Engineer: The target is a bacterial SnoaL-like domain-containing protein: MADATTADVQHAIDALIRAFGEHDTAAYFEAFSPDATFVFYTHPVPLPSRDAYRALWTEWESDGFRVLACRSSEQCVTFPAPDVAVLTHRVGTTVRDSTGTVELDERETILFRRRDDSGWIAVHEHLSPQSGPAV

The starting nanobody, numbered sequentially along its chain, is: QVQLVESGGGLVQPGGSLRLSCAASRSVFGIYEMGWYRQAPGKERESVASHLNDGSTNYADSVKGRFTISRDNAKNTVYLQMNSLKPEDTAVYYCTTIKLLNQKRSWGQGTQVTVSS

Predicted structure:
């Protein structure tokens, strides 16, 4: 039978993916702790906080950036500690900006930490290309 | 919609140094390479140096050991430190980026570097 902890983490995962795929900025950023950190191949430096990522996202939006769809597959959730969950998954993301629309095939790791209730919050995201960008 | 603004070009004697700067007007999604190309009179545009998001760098053989590319991400700026300049380095230098979304290069307007004896 499914573990209640696993179901709680799955709810947090689903909410984050849905918010991102709908480009729901408020809901998406609420899924992360203020001290969350981010490593994105689409940006040249690690981001040290949620606010740093939010500021970057806003700059992307000023160039027309929008997420049009996000499809998660090959999910694997592990618990290296009772209050820490690790998601790895494959992500098919459709994004656009002022120059066009592209579909990205990506690999993503998201770390979640348990809150004091049944909730889980994302604390780190690492994003890489699944196939590597064409040169 | 990203504008690349070069600065730092000019006239310099052989053996001299210049530092080129290229500021991006804003952060845009999907830029994974910034770099420099140059075009001398009557020649095709050629790659000089590039800096990727993973920190790796590439240089044309003709500038290795003399030019250094670096990036200041707080300022959205890439630099080209050019030392031991030679007359054959005379060219218009262009800042350039590649975006994931269209995988096409975007170009600055260029800055003239002239090395005259």
């Amino acid at each position: 039978m499914a573990d209640a902890t696993t179901a709680d983490v799955q709810h947090a995962i689903d909410a984050l993916i849905r918010a991102f795929g709908e480009h729901d900025t408020a809901a998406y950023f609420e899924a992360f702790s203020p001290d969350a950190t981010f490593v994105f191949y689409t940006h040249p430096v690690p981001l040290p906080s949620r606010d740093a990522y939010r500021a970057l996202w806003t700059e992307w939006e000023s160039d027309g950036f929008r997420v049009l769809a996000c499809r998660s597959s090959e999910q694997c959730v592990t618990f290296p500690a009772p209050d820490v969950a690790v998601l790895t998954h494959r992500v098919g993301t459709t994004v656009r900006d002022s120059t066009g629309t592209v579909e990205l095939d990506e690999r993503e790791t998201i770390l979640f930490r348990r809150r004091d209730d049944s909730g889980w919050i994302a604390v780190h995201e690492h994003l890489s290309p699944q196939s590597g960008p064409a040169v | 919609q990203v504008q690349l603004v070069e600065s730092g070009g000019g006239l310099v004697q052989p053996g001299g140094s210049l530092r080129l700067s290229c500021a991006a007007s804003r952060s845009v999604f999907g830029i994974y390479e910034m770099g420099w190309y140059r075009q001398a009179p009557g020649k095709e545009r050629e790659s000089v140096a590039s800096h990727l998001n993973d920190g790796s760098t590439n240089y044309a053989d003709s500038v290795k050991g003399r030019f250094t590319i670096s990036r200041d991400n707080a300022k959205n700026t890439v630099y080209l430190q050019m030392n031991s300049l030679k007359p054959e380095d005379t060219a218009v230098y262009y800042c350039t980026t590649i975006k994931l979304l269209n995988q096409k290069r975007s170009w600055g307007q260029g800055t003239q570097v002239t090395v005259s004896s």

Analyst: Every structure and binding outcome here comes from prediction, not measurement.

Engineer: What does F29L/Y32V/L100G do to the nanobody?

Analyst: It ranks lower than the starting design, which remains the parent. The mutations shrink side chains in CDR1 and CDR3, but neither design docks convincingly, so contacts cannot explain the drop.

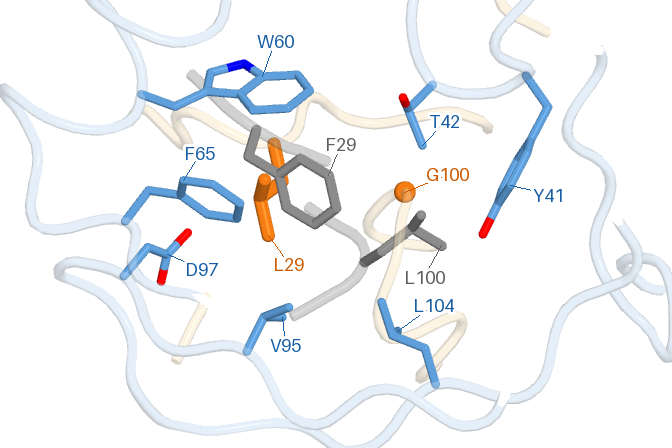
Binder mutations F29L and L100G with target Y41, T42, W60 and F65, showing old side chains in gray, new ones in orange and target residues in blue. Each close-up shows one of several predicted models, with close polar atoms joined by dashes; the text follows the consensus of the predictions, so the two can differ.

Engineer: And L100N by itself?

Analyst: It comes out behind in the prediction. With no reliable placement on the target, I can only infer that this CDR3 position prefers a hydrophobic side chain to a polar amide.

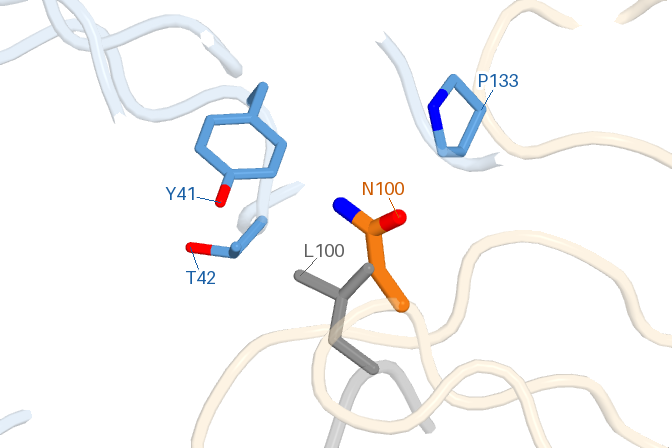
Binder L100N with target Y41, T42 and P133.

Engineer: How does R26N/L52S fare?

Analyst: It ranks higher and becomes the parent. A credible binding mode appears, with CDR1's N26 grazing target E59, while CDR2's S52 makes no lasting contact. Shedding a long cationic side chain may help CDR1 settle, but the two mutations cannot be judged separately.

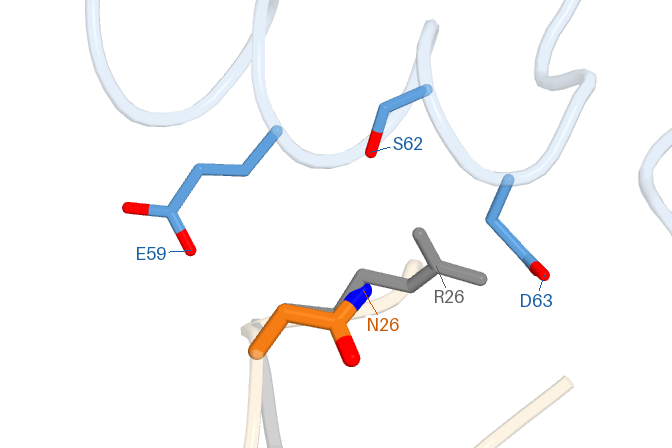
Binder R26N with target E59, S62 and D63.

Engineer: What about S27G/G30L/I31V, all in CDR1?

Analyst: Predicted affinity is much lower, and the docking becomes uncertain. In the parent, S27 hydrogen-bonds to target E59, G30 brushes target T42, and I31 rests against target Y41 and T42. Losing a hydroxyl, adding bulk at the glycine or shortening the isoleucine could each contribute.

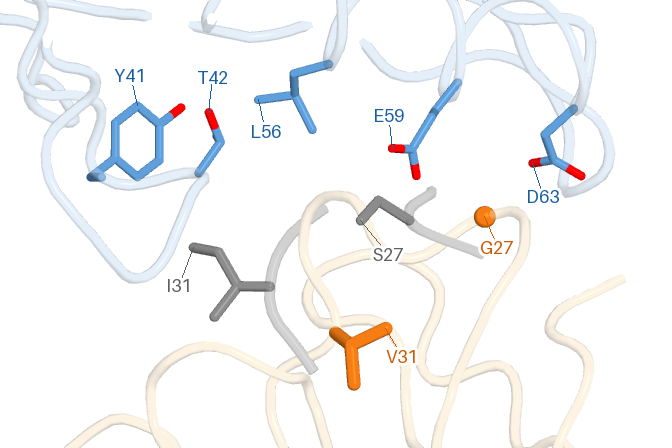
Binder S27G and I31V, overlaid on the parent's pose, with target Y41, T42 and E59.

Engineer: What happens with S56T in CDR2?

Analyst: It ranks worse. Neither serine nor threonine steadily touches the target here. Binder I31 loses its contact with target T42, so the effect may be indirect, though the contacts do not show how.

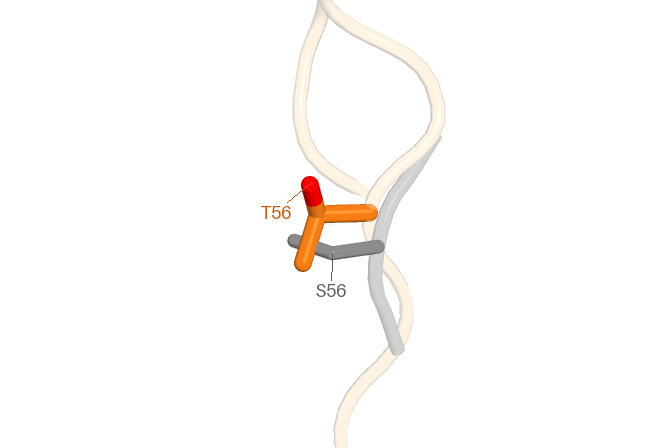
Binder S56T, with no target residue near enough to draw.

Engineer: And G30Y/L101Y?

Analyst: That variant falls far behind in the prediction, with no dependable binding mode. The parent's G30 lies close to target T42, and its CDR3 residue L101 makes a hydrophobic contact with target L104. A ring may crowd the first site, or a hydroxyl may suit the second poorly.

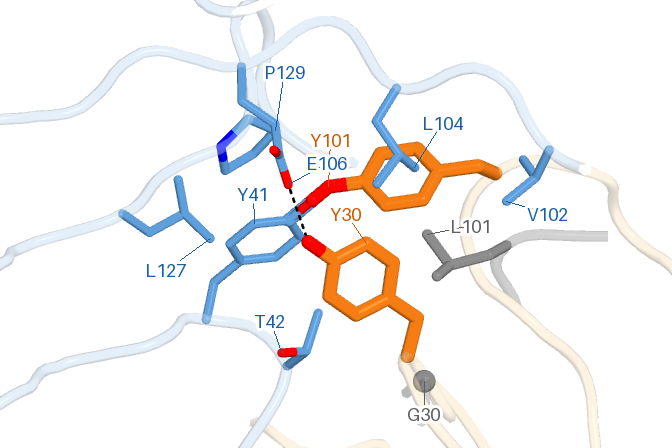
Binder L101Y and G30Y with target Y41, T42, V102 and L104.

Engineer: Where does S27H/F29P/K99L land?

Analyst: Far lower in the ranking, without a trustworthy placement. The parent's F29 nestles among target T42, W60, F65, V95 and L104, a largely hydrophobic patch that proline could hardly cover. Its K99, in CDR3, forms a salt bridge with target D97 and a hydrogen bond to target T99, which leucine's side chain cannot do. Binder S27 loses its hydroxyl too, so there are several possible causes.

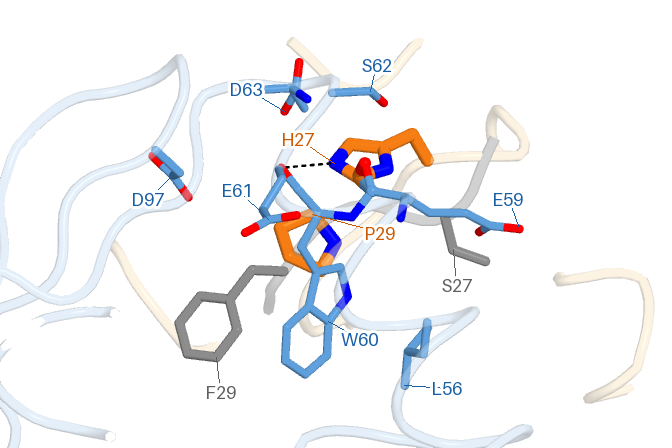
Binder F29P and S27H with target E59, W60, D63 and D97.

Engineer: What about S27D/F29P?

Analyst: It is predicted to destabilize the complex severely, leaving the docking unresolved even with binder K99 intact. Aspartate would put a negative charge beside target E59, while proline removes the aromatic ring and constrains the loop. Either could be responsible.

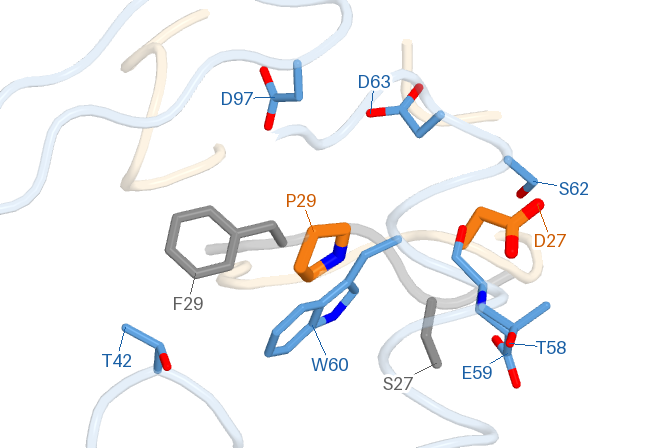
Binder F29P and S27D, overlaid on the parent's pose, with target E59, W60 and D63.

Engineer: How does F29L/G30W/N102A compare?

Analyst: It ranks much worse, and its position on the target is unclear. Leucine offers less surface than binder F29, tryptophan may not fit beside target T42, and alanine lacks the amide of CDR3's N102, which hydrogen-bonds to target T99 in the parent.

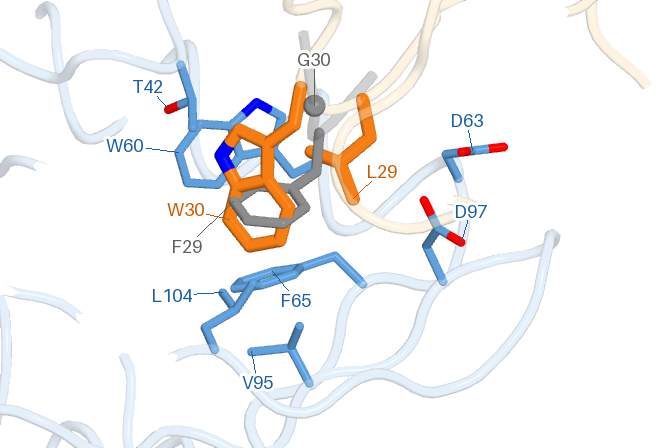
Binder F29L and G30W with target T42, W60, F65 and V95.

Engineer: And the single CDR1 mutation V28Q?

Analyst: Predicted affinity drops sharply, and no convincing arrangement remains. The parent's V28 sits against target D63. Glutamine could in principle hydrogen-bond there, so the result suggests that valine's compact, branched shape matters more.

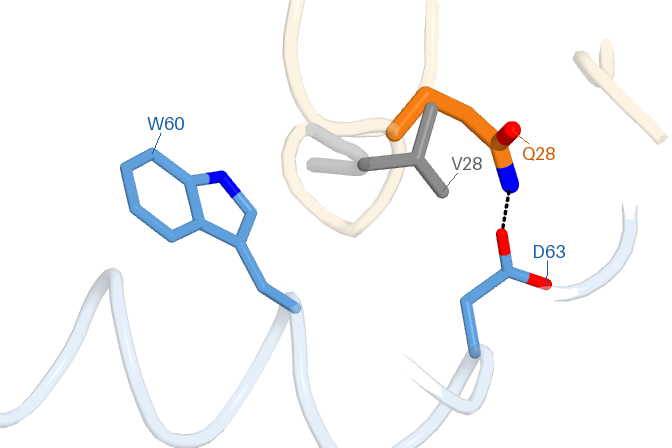
Binder V28Q with target W60 and D63.

Engineer: What does F29L/G30N give?

Analyst: A variant that comes out far behind in the prediction, with no reliable docking. Leucine keeps binder position 29 hydrophobic but may cover the patch around target W60 and F65 less well. Even a modest side chain replacing binder G30 might also disturb the loop.

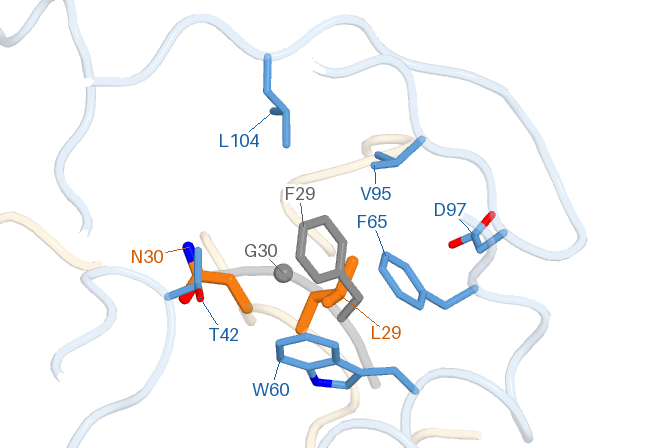
Binder F29L and G30N with target T42, W60, F65 and V95.

Engineer: What about N26Q/G30P/K99L?

Analyst: It ranks far lower and has no well-defined binding mode. Glutamine lengthens a side chain that only grazes target E59, proline stiffens CDR1, and leucine gives up the salt bridge to target D97. Their effects cannot be separated.

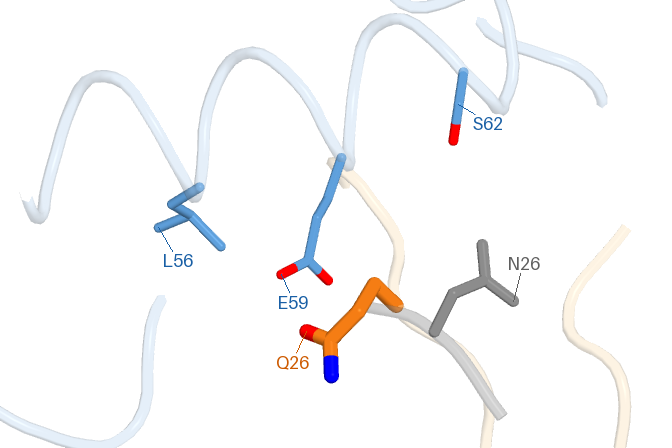
Binder N26Q, overlaid on the parent's pose, with target L56, E59 and S62.

Engineer: How does L101F do?

Analyst: It comes out ahead in the prediction and is the new parent. Leucine touches only target L104, whereas phenylalanine also reaches target Y41, T42 and V102, plausibly because its ring offers more nonpolar surface. Binder L100 gains target Y41 as well. Meanwhile, binder F29 releases target T42, and binder I31 releases both Y41 and T42, so CDR3 takes over that loop from CDR1.

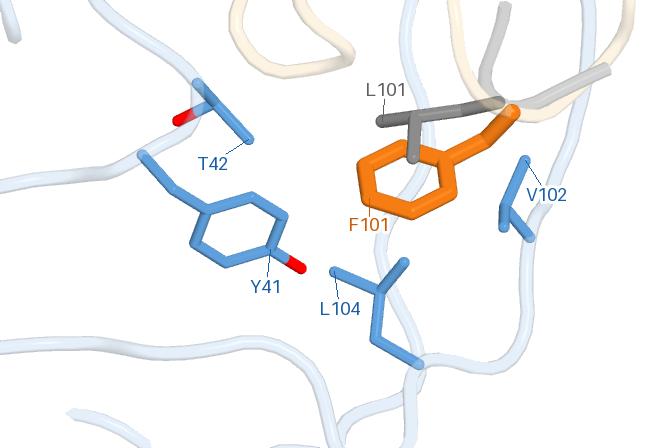
Binder L101F with target Y41, T42, V102 and L104.

Engineer: And K99N on that parent?

Analyst: Predicted affinity is lower. Lysine's salt bridge to target D97 and hydrogen bond to target T99 disappear, and the shorter, neutral asparagine makes no stable contact. Binder V28 now meets target D97, which apparently does not compensate.

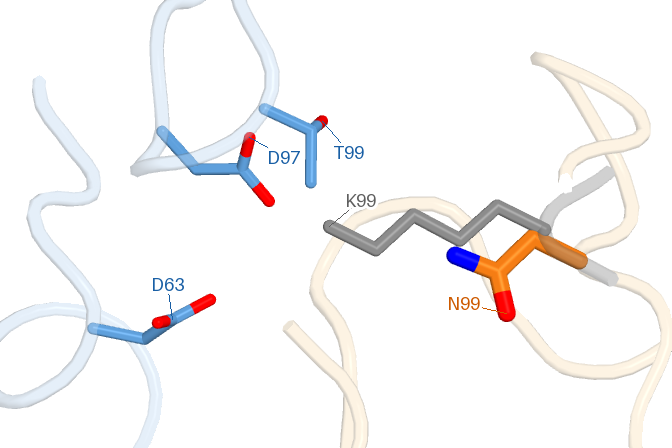
Binder K99N with target D63, D97 and T99.

Engineer: What about K99F?

Analyst: It ranks much worse. Phenylalanine only skims target D97, T99 and V102, and replaces neither of lysine's polar interactions. A bulky nonpolar ring seems poorly matched to this polar spot.

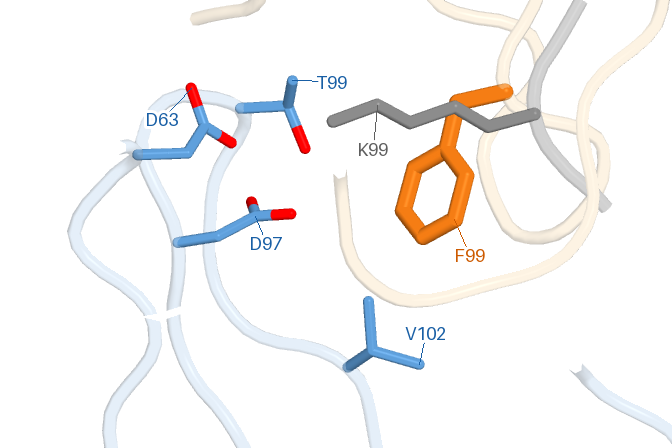
Binder K99F with target D63, D97, T99 and V102.

Engineer: What happens with F101D?

Analyst: It is predicted to destabilize the complex greatly, and the docking turns unreliable. A short, charged side chain replaces the ring lying against target Y41, T42, V102 and L104. That mostly nonpolar surface probably cannot repay the cost of stripping water from a carboxylate.

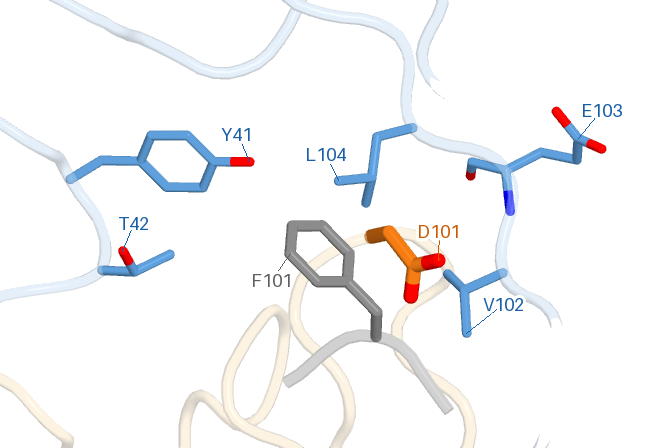
Binder F101D with target Y41, T42, V102 and L104.

Engineer: And K99N/F101L/R105E, all in CDR3?

Analyst: It ranks far higher and replaces the parent. Binder N99 loses the salt bridge and only brushes target T99. Binder L101 keeps target Y41, T42 and L104 but lets go of V102, and neither arginine nor glutamate at binder position 105 holds a contact. Elsewhere, binder Q1 gains target T99, binder V28 gains target D97, and binder L100 gains target T42.

Those contacts do not readily explain so large a gain. K99N alone ranks worse, and leucine trails phenylalanine at position 101 in the earlier comparison. The charge reversal may shift how the loops sit, but R105E is never isolated, so the credit belongs to the combination.

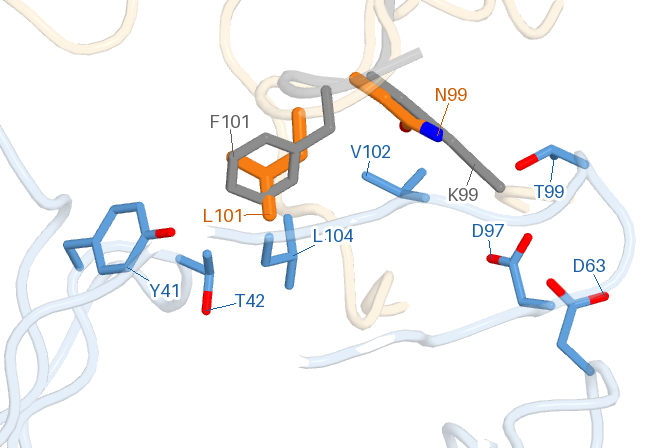
Binder F101L and K99N with target Y41, T42, D97, T99 and L104.

Engineer: Which design is best overall?

Analyst: That one, which ranks far above the start and has a confidently predicted interface. It carries R26N/L52S/K99N/R105E, with position 101 back to leucine: QVQLVESGGGLVQPGGSLRLSCAASNSVFGIYEMGWYRQAPGKERESVASHSNDGSTNYADSVKGRFTISRDNAKNTVYLQMNSLKPEDTAVYYCTTINLLNQKESWGQGTQVTVSS

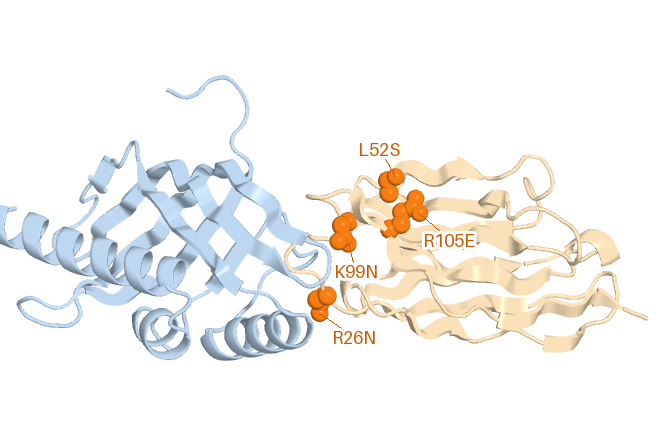
The final complex, with the target in pale blue, the binder in pale orange and side chains that differ from the start as orange spheres.

Engineer: What does this target want from a binder?

Analyst: The predictions favor hydrophobic contacts from CDR1 and CDR3, edged by hydrogen bonds. In the final model, compact V28 in CDR1 sits against target W60, F65, V95 and D97, while aromatic F29 lies along target V95, R96, D97 and V102. The small polar side chain at binder position 26, asparagine, now touches target L56 and hydrogen-bonds to target E59.

In CDR3, L100 and L101 cover target Y41 and T42, with L101 also reaching target L104. Position 101 accepts leucine or phenylalanine, depending on its surroundings. Binder N102 supplies a hydrogen bond to target T99, and binder K104 leans on the same residue. From the framework, Q1 makes backbone hydrogen bonds with target D63 and S98, and N73 touches target P44.

The predictions disfavor glutamine at binder position 28, phenylalanine at 99, aspartate at 101, threonine at 56 and, in the starting design, asparagine at 100. Keeping binder S27, F29 and G30 looks prudent, although they are only ever changed alongside other residues. Lysine at binder position 99 beats both single substitutions, yet the best design does without it, so the predicted value of its salt bridge appears to depend on the rest of CDR3.